User: The target is RNA 2',3'-cyclic phosphodiesterase from Virgibacillus: MNSVPHYFVAIPLPDERKNYFKEIQKVWKKRLPYKQWPHREDLHITLKFLGAVTDSRRKQLEEELSMLENQRAFNISTGGLGYFGKPDRPRVLWGGVEKTDQLQHVYDAVEACAEKVGFQREKRPYKPHITIAKNWIGGADTSVLKEAMESDHRQEEFTVDEVVLFRIHPGHSPKYEVAARYQLKGKGI

The starting minibinder is: MKLTLEQLKEKFQEMAEENGVEITDEDLSTDNALETLEDMAEVDPESEEKNELIDQFEAAIAAEQ

Predicted complex (target, then binder):
């Protein structure tokens, strides 16, 4: 008997945004010493990481998450580069995500759904972002990262019209498999 | 401070409990623990505690090579 699969809930990116960040990755991968550069199909905006989820809990979670289909679709902007970590050890390179009230509401709804199935609520403020590189293996000189962040990066808007439950396949690339999709209602329809 | 792999796994387990992340005994292997810890850090990326634990796992793995 093998491991219990790991899951997370996220907003997928449209193809144009995946392409945009893939091209950013191609430019900077040559010069920034990050160990991991997620595959374009794995780029996403996390709503909640769950860890190990048994089949029975997953089915219960999927039933609860179906209420997300009562949420209306909304727009967010993505773009711009930043990092998390210390200035001399920028562990995560990210693409920016506009935190709108509507995004916060979807995040809160996901937290509520997961809580009904027995997952603990996140206590920290939500910090939406798109990880495009992680695991810094360079030294303390991060001047190239500052150059990347100072480059003019296009912010573009897209419609969030679905939320996805992803299964994680460790060691694969792409690593994430769609387990369930939840379509949000059309704006004004 | 230099921790053994067993001490690191104990810290990982405590951290998963504190963050409400479900794990199983199979998740306590060094590679699985590191991957899960990286996922936990992604949703809490400013956590010095998680990031330092990631570093300690990576160093311990490298020392076994």
């Amino acid at each position: 008997m093998n491991s219990v699969p790991h899951y997370f809930v996220a907003i997928p990116l449209p193809d144009e945004r995946k392409n945009y960040f893939k091209e950013i990755q191609k430019v900077w991968k040559k010069r920034l010493p990050y160990k991991q550069w997620p595959h374009r199909e794995d780029l996403h905006i996390t709503l909640k990481f769950l860890g190990a989820v048994t089949d029975s809990r997953r089915k219960q979670l999927e039933e609860e998450l179906s209420m997300l289909e009562n949420q209306r679709a909304f727009n967010i902007s993505t773009g711009g580069l930043g990092y998390f970590g210390k200035p001399d050890r920028p562990r995560v390179l990210w693409g920016g995500v506009e935190k709108t009230d509507q995004l916060q509401h979807v995040y809160d709804a996901v937290e509520a759904c997961a809580e009904k199935v027995g997952f603990q609520r996140e206590k920290r403020p939500y910090k939406p972002h798109i990880t495009i590189a992680k695991n810094w293996i360079g030294g303390a000189d991060t001047s190239v990262l500052k150059e990347a962040m100072e480059s003019d990066h296009r912010q573009e808007e897209f419609t969030v019209d679905e939320v996805v439950l992803f299964r994680i396949h460790p060691g694969h690339s792409p690593k994430y498999e769609v387990a369930a999709r939840y379509q949000l209602k059309g704006k004004g329809i | 401070m230099k921790l053994t792999l067993e001490q690191l796994k104990e810290k990982f387990q405590e951290m998963a409990e504190e963050n409400g992340v479900e794990i199983t005994d199979e998740d306590l292997s060094t590679d699985n623990a590191l991957e899960t810890l990286e996922d936990m850090a992604e949703v809490d990326p400013e956590s010095e505690e998680k990031n330092e634990l990631i570093d300690q796992f990576e160093a311990a793995i490298a020392a076994e090579q």

Advisor: All structures and binding outcomes here are computed predictions, with no experimental support.

User: Is this binder improved by Asp55→Glu?

Advisor: It appears not; predicted binding is about the same. In helix 3, Asp55 forms salt bridges with target Arg89 and Arg91, while the longer glutamate only rests against Arg89. The contacts don't explain why this costs nothing. The starting design remains the current lead.

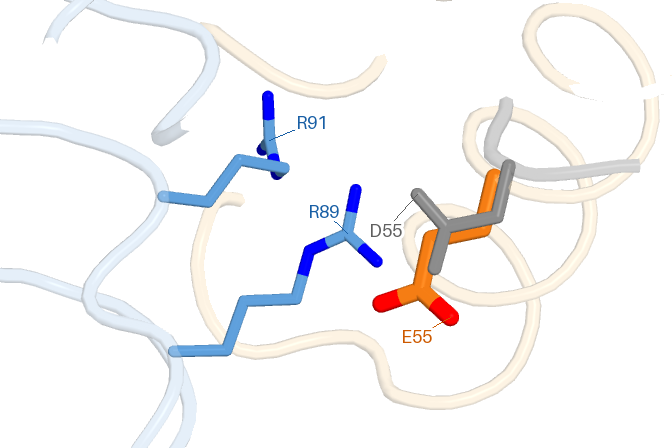
Asp55→Glu, old side chain gray and new orange, with target Arg89 and Arg91 in blue. Here and below, any dashes link polar atoms that lie close in one sampled model; some don't hold up in repeat predictions, and the text doesn't count them.

User: Is the Asn32→Arg variant going to bind worse?

Advisor: No, it is predicted to bind better. Asn32 in helix 2 has no steady partner, whereas arginine reaches target Pro170, so its length probably helps. Binder Glu58 also gains a salt bridge to target Lys35. This becomes the current lead.

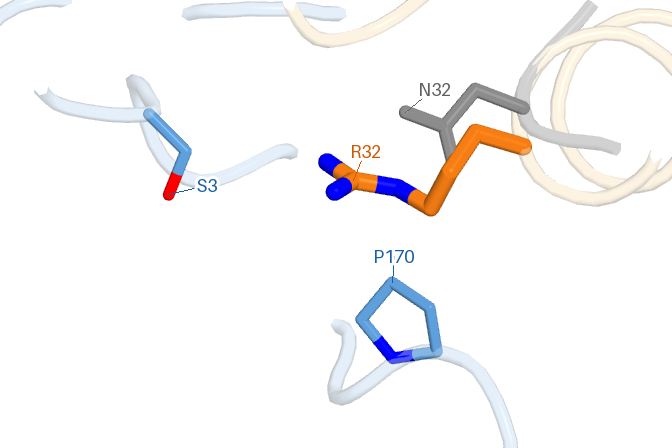
Asn32→Arg with target Ser3 and Pro170.

User: Where does Val43→Met stand relative to the current lead?

Advisor: Behind it in predicted binding. Both side chains touch target Thr46 from helix 2, so the contacts offer no explanation, though compact valine may fit more easily.

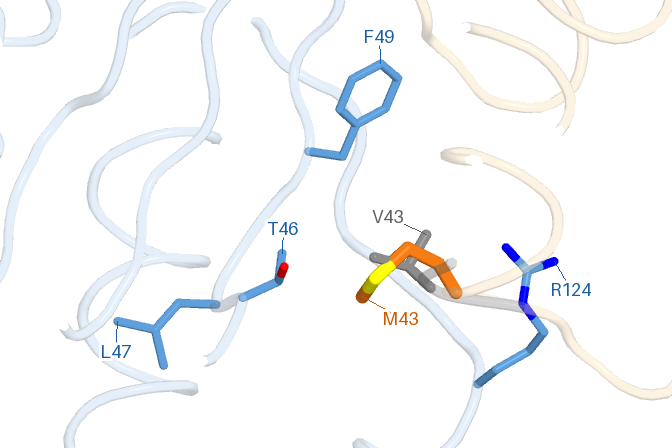
Val43→Met with target Thr46, Leu47, Phe49 and Arg124.

User: Is Asn19→Arg/Asp55→Glu a stronger binder or a weaker one?

Advisor: A far weaker one, as modelled. Asn19 in helix 1 hydrogen-bonds to target Arg124; arginine instead brings two positive charges together, probably causing repulsion. Glu55 keeps the salt bridge to target Arg89 but loses Arg91. This variant alone cannot separate the effects.

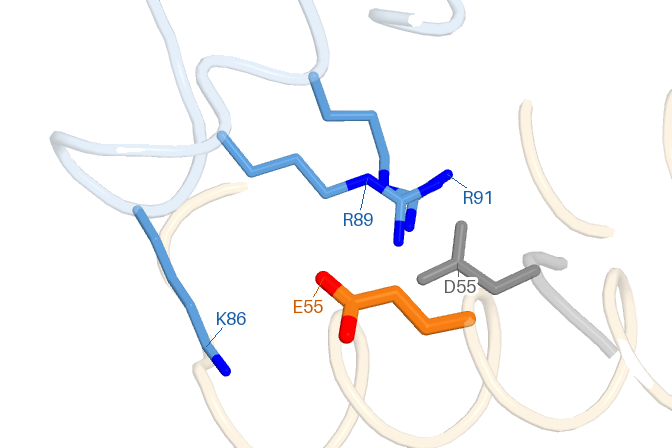
Asp55→Glu with target Lys86, Arg89 and Arg91.

User: How does Asp39→Asn affect recognition of the target?

Advisor: Predicted recognition looks essentially the same. Either residue lies against target Phe49 from helix 2, suggesting the charge is dispensable. Binder Glu42 gains a hydrogen bond to target His129, but the edit is not kept.

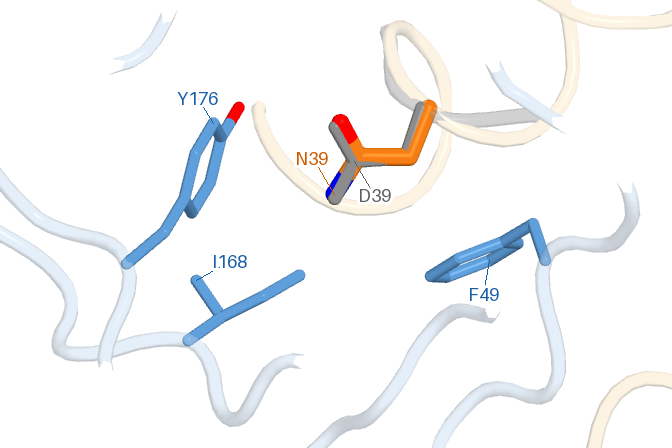
Asp39→Asn with target Phe49, Ile168 and Tyr176.

User: Is the binder improved by Asn19→Arg alone?

Advisor: It appears not; predicted binding worsens sharply. The hydrogen bond to target Arg124 again gives way to neighbouring like charges, and binder Glu18 loses its backbone hydrogen bond to target Gln120. This edit is enough to account for the earlier pair's drop.

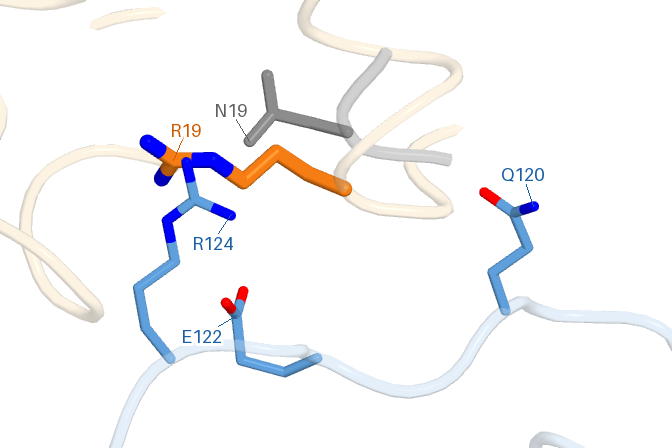
Asn19→Arg with target Gln120, Glu122 and Arg124.

User: Will Asn51→Ser/Glu58→Gln bind worse?

Advisor: No, about equally, by prediction. In helix 3, Ser51 trades packing against target Arg91 for a backbone hydrogen bond to it. Neutral Gln58 loses the salt bridge to target Lys35 and only grazes Asn135, formerly a hydrogen-bond partner. The changes may offset each other or matter little; neither is kept.

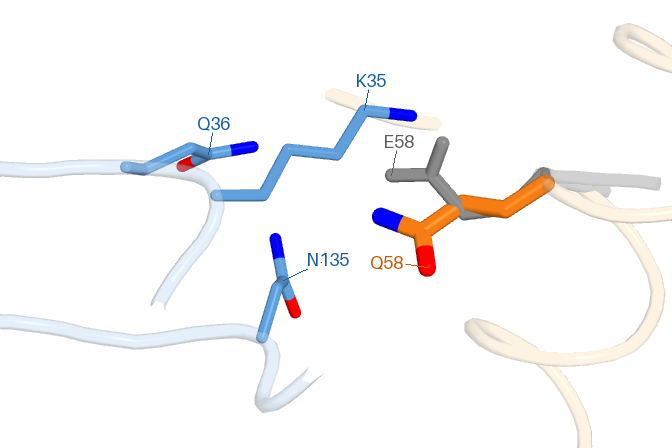
Glu58→Gln with target Lys35, Gln36 and Asn135.

User: Where does Asp27→Glu/Glu35→Phe stand?

Advisor: Far behind the current lead in predicted binding. Beforehand, loop residue Asp27 hydrogen-bonds to target His6, and Glu35 in helix 2 touches target Pro170. The variant cannot be placed reliably on the target, so its contacts are unknown.

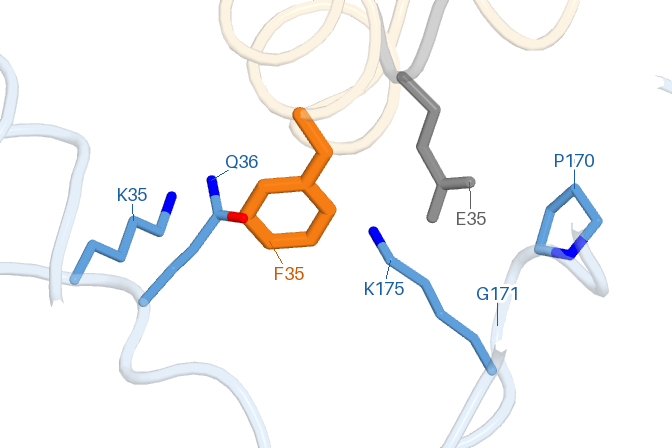
Glu35→Phe with target Lys35, Gln36, Pro170 and Lys175.

User: Which better describes Thr36→Ile, stronger or weaker?

Advisor: Weaker, according to the prediction. Both residues sit against target His6 and Phe49 from helix 2. The unchanged partners leave the cause unclear, though threonine's smaller size or its hydroxyl may suit this spot.

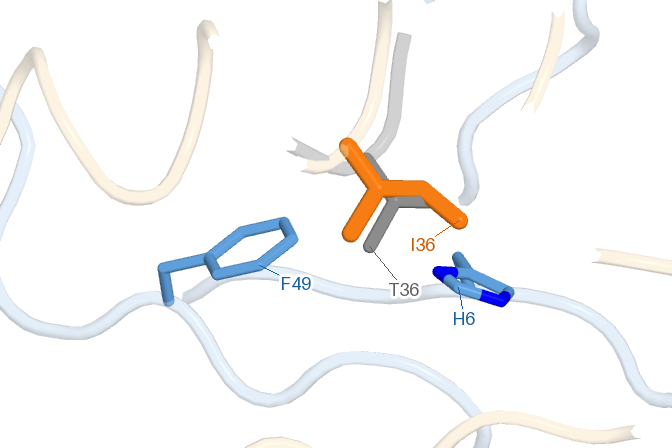
Thr36→Ile with target His6 and Phe49.

User: What does Glu42→Asp do to recognition?

Advisor: Modelled recognition stays about the same. Glu42 in helix 2 hydrogen-bonds to target Thr131 and pairs with Lys134. The shorter aspartate loses that salt bridge but keeps Thr131 and adds hydrogen bonds to target Thr46 and His129, plausibly an even trade. Glu42 stays.

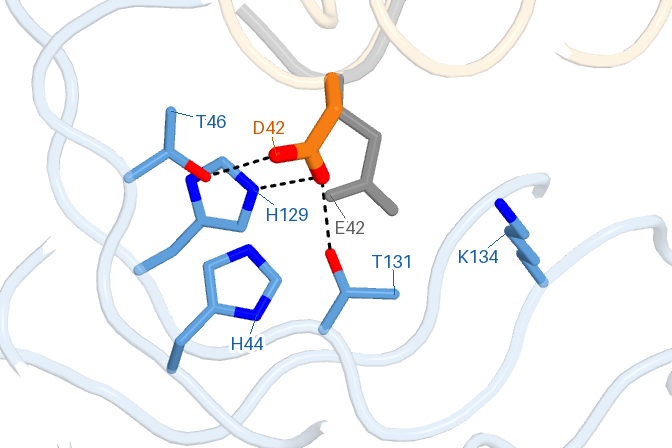
Glu42→Asp with target Thr46, His129, Thr131 and Lys134.

User: Does Asp27→Glu alone improve the binder?

Advisor: It appears not; computed binding is far worse. Glutamate still touches and hydrogen-bonds to target His6, so the contacts don't explain the drop; perhaps the extra length strains the loop. This edit could account for the loss seen alongside Glu35→Phe, whose own effect remains unknown.

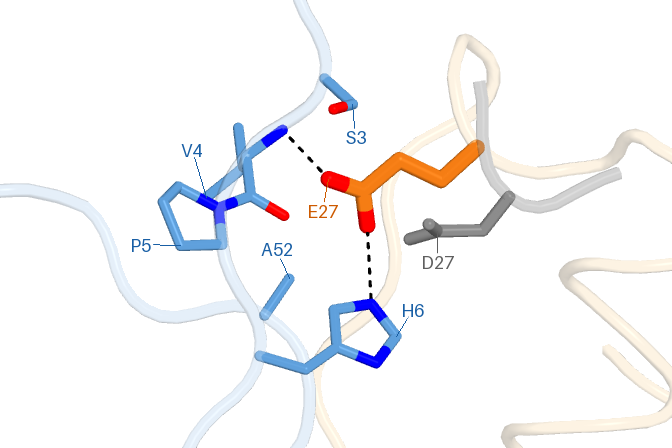
Asp27→Glu with target Ser3, Val4, His6 and Ala52.

User: Is Pro45→Leu/Asn51→Asp going to bind worse?

Advisor: Yes, worse, as predicted. Leu45 retains the loop's contact with target Phe84 and adds Lys127. Asp51 gains a salt bridge to target Arg91 while binder Asp55 loses its own. The bridge may simply move while the loop loses proline's rigidity, but neither edit is isolated.

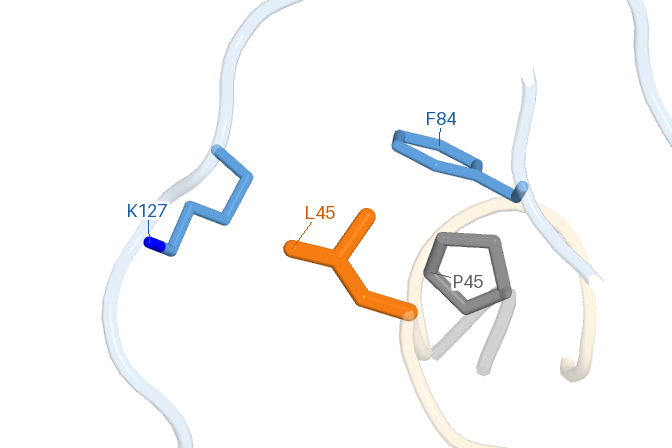
Pro45→Leu with target Phe84 and Lys127.

User: How does Asp39→Arg/Glu58→Pro compare with the current lead?

Advisor: It falls far behind in predicted binding. Asp39 touches target Phe49, and Glu58 engages target Lys35 and Asn135, but the variant has no trustworthy bound arrangement. Arginine adds bulk and positive charge facing a basic surface, and proline may disrupt helix 3; either could be responsible.

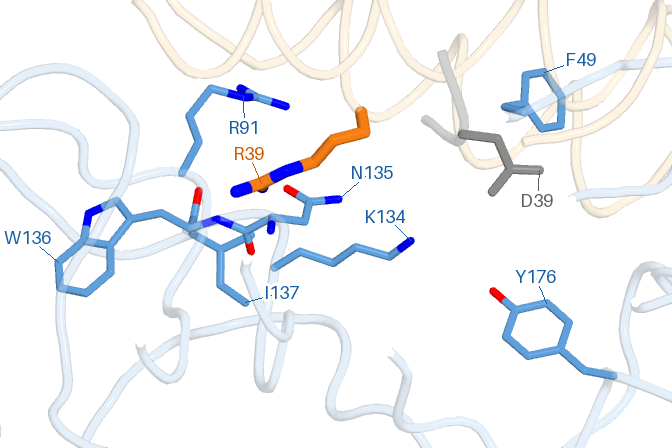
Asp39→Arg, overlaid on the earlier design's pose, with target Phe49, Arg91, Lys134 and Asn135.

User: Is Glu22→Tyr/Arg32→Leu stronger or weaker?

Advisor: Much weaker, in the model. Loop residue Tyr22 keeps the backbone hydrogen bond with target Ala52, but loses glutamate's packing there and its salt bridge to target Arg57. Leu32 touches target His6 instead of Pro170. Both changes may contribute.

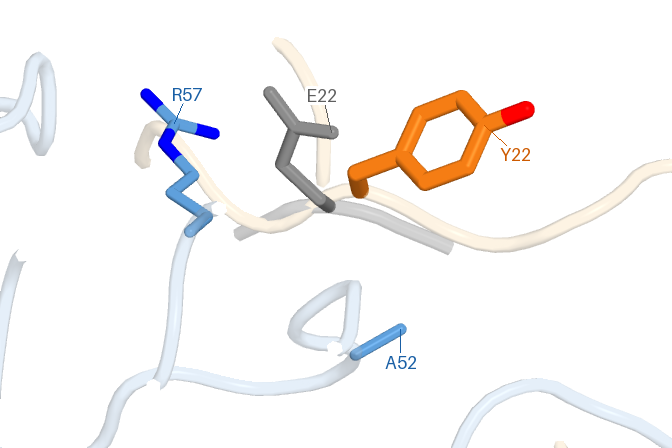
Glu22→Tyr with target Ala52 and Arg57.

User: What is the effect of Glu26→Gln/Glu46→Lys on recognition?

Advisor: Predicted recognition suffers. Both are loop positions. Gln26 still touches target Ser3, while Lys46 replaces a salt bridge to target Lys127 with a like charge nearby. Repulsion is a plausible cause, though the edits are not tested separately.

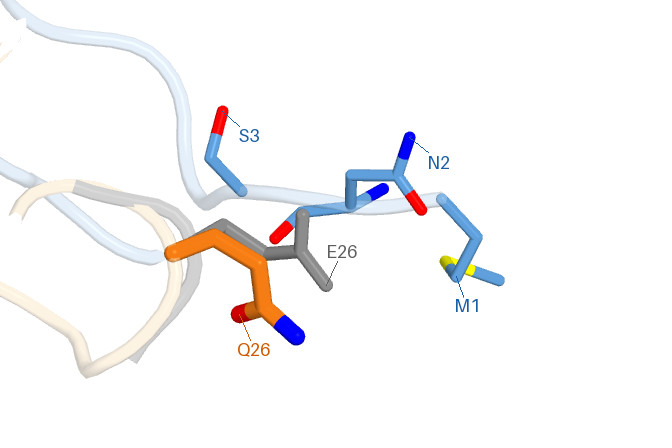
Glu26→Gln with target Met1, Asn2 and Ser3.

User: Is the binder improved by Asp39→Asn/Asp55→Glu?

Advisor: It appears so; predicted binding improves. Asn39 stays against target Phe49. Glu55 gives up salt bridges to target Arg89 and Arg91 for one to Lys86, while still touching Arg89. Binder Glu38 switches from target Gln36 to a salt bridge with Lys134, and binder Glu42 gains a hydrogen bond to target His129.

Each edit alone changes little, although Asp55→Glu is tested singly only without Arg32. Together they may let the polar contacts settle more favorably. This becomes the current lead.

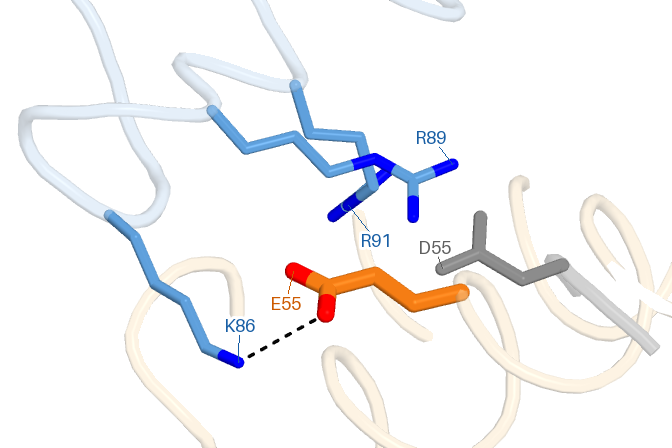
Asp55→Glu with target Lys86, Arg89 and Arg91.

User: Which design is best overall?

Advisor: Asn32→Arg/Asp39→Asn/Asp55→Glu, which has a confidently modelled interface and is predicted to bind far better than the start: MKLTLEQLKEKFQEMAEENGVEITDEDLSTDRALETLENMAEVDPESEEKNELIEQFEAAIAAEQ

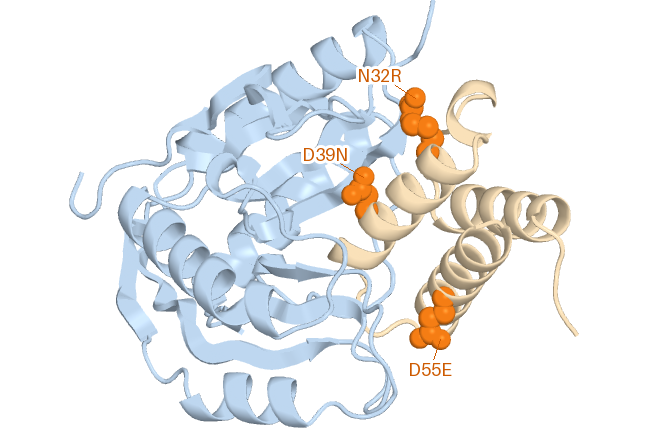
The final complex, target pale blue and binder pale orange, with side chains that differ from the start as orange spheres.

User: What does this target want from a binder?

Advisor: The predictions favor close packing surrounded by acidic side chains. Binder Val21, Thr36, Asn39 and Met40 gather on target Phe49, while binder Glu22, Asp44, Glu46 and Glu55 pair with target Arg57, Arg124, Lys127 and Lys86, respectively.

On the binder, they prefer short aspartate at 27 against target His6, long arginine at 32 reaching target Pro170, compact threonine at 36 and valine at 43, and Asn39 together with Glu55. Position 42 accepts either acid, and Ser51 with Gln58 is tolerated.

They disfavor arginine at 19 beside target Arg124, and the larger residues tried at 27, 36 and 43. Positive charge at 39 or 46, proline at 58, and replacing Glu22 or Pro45 also look risky, though that evidence comes only from paired edits.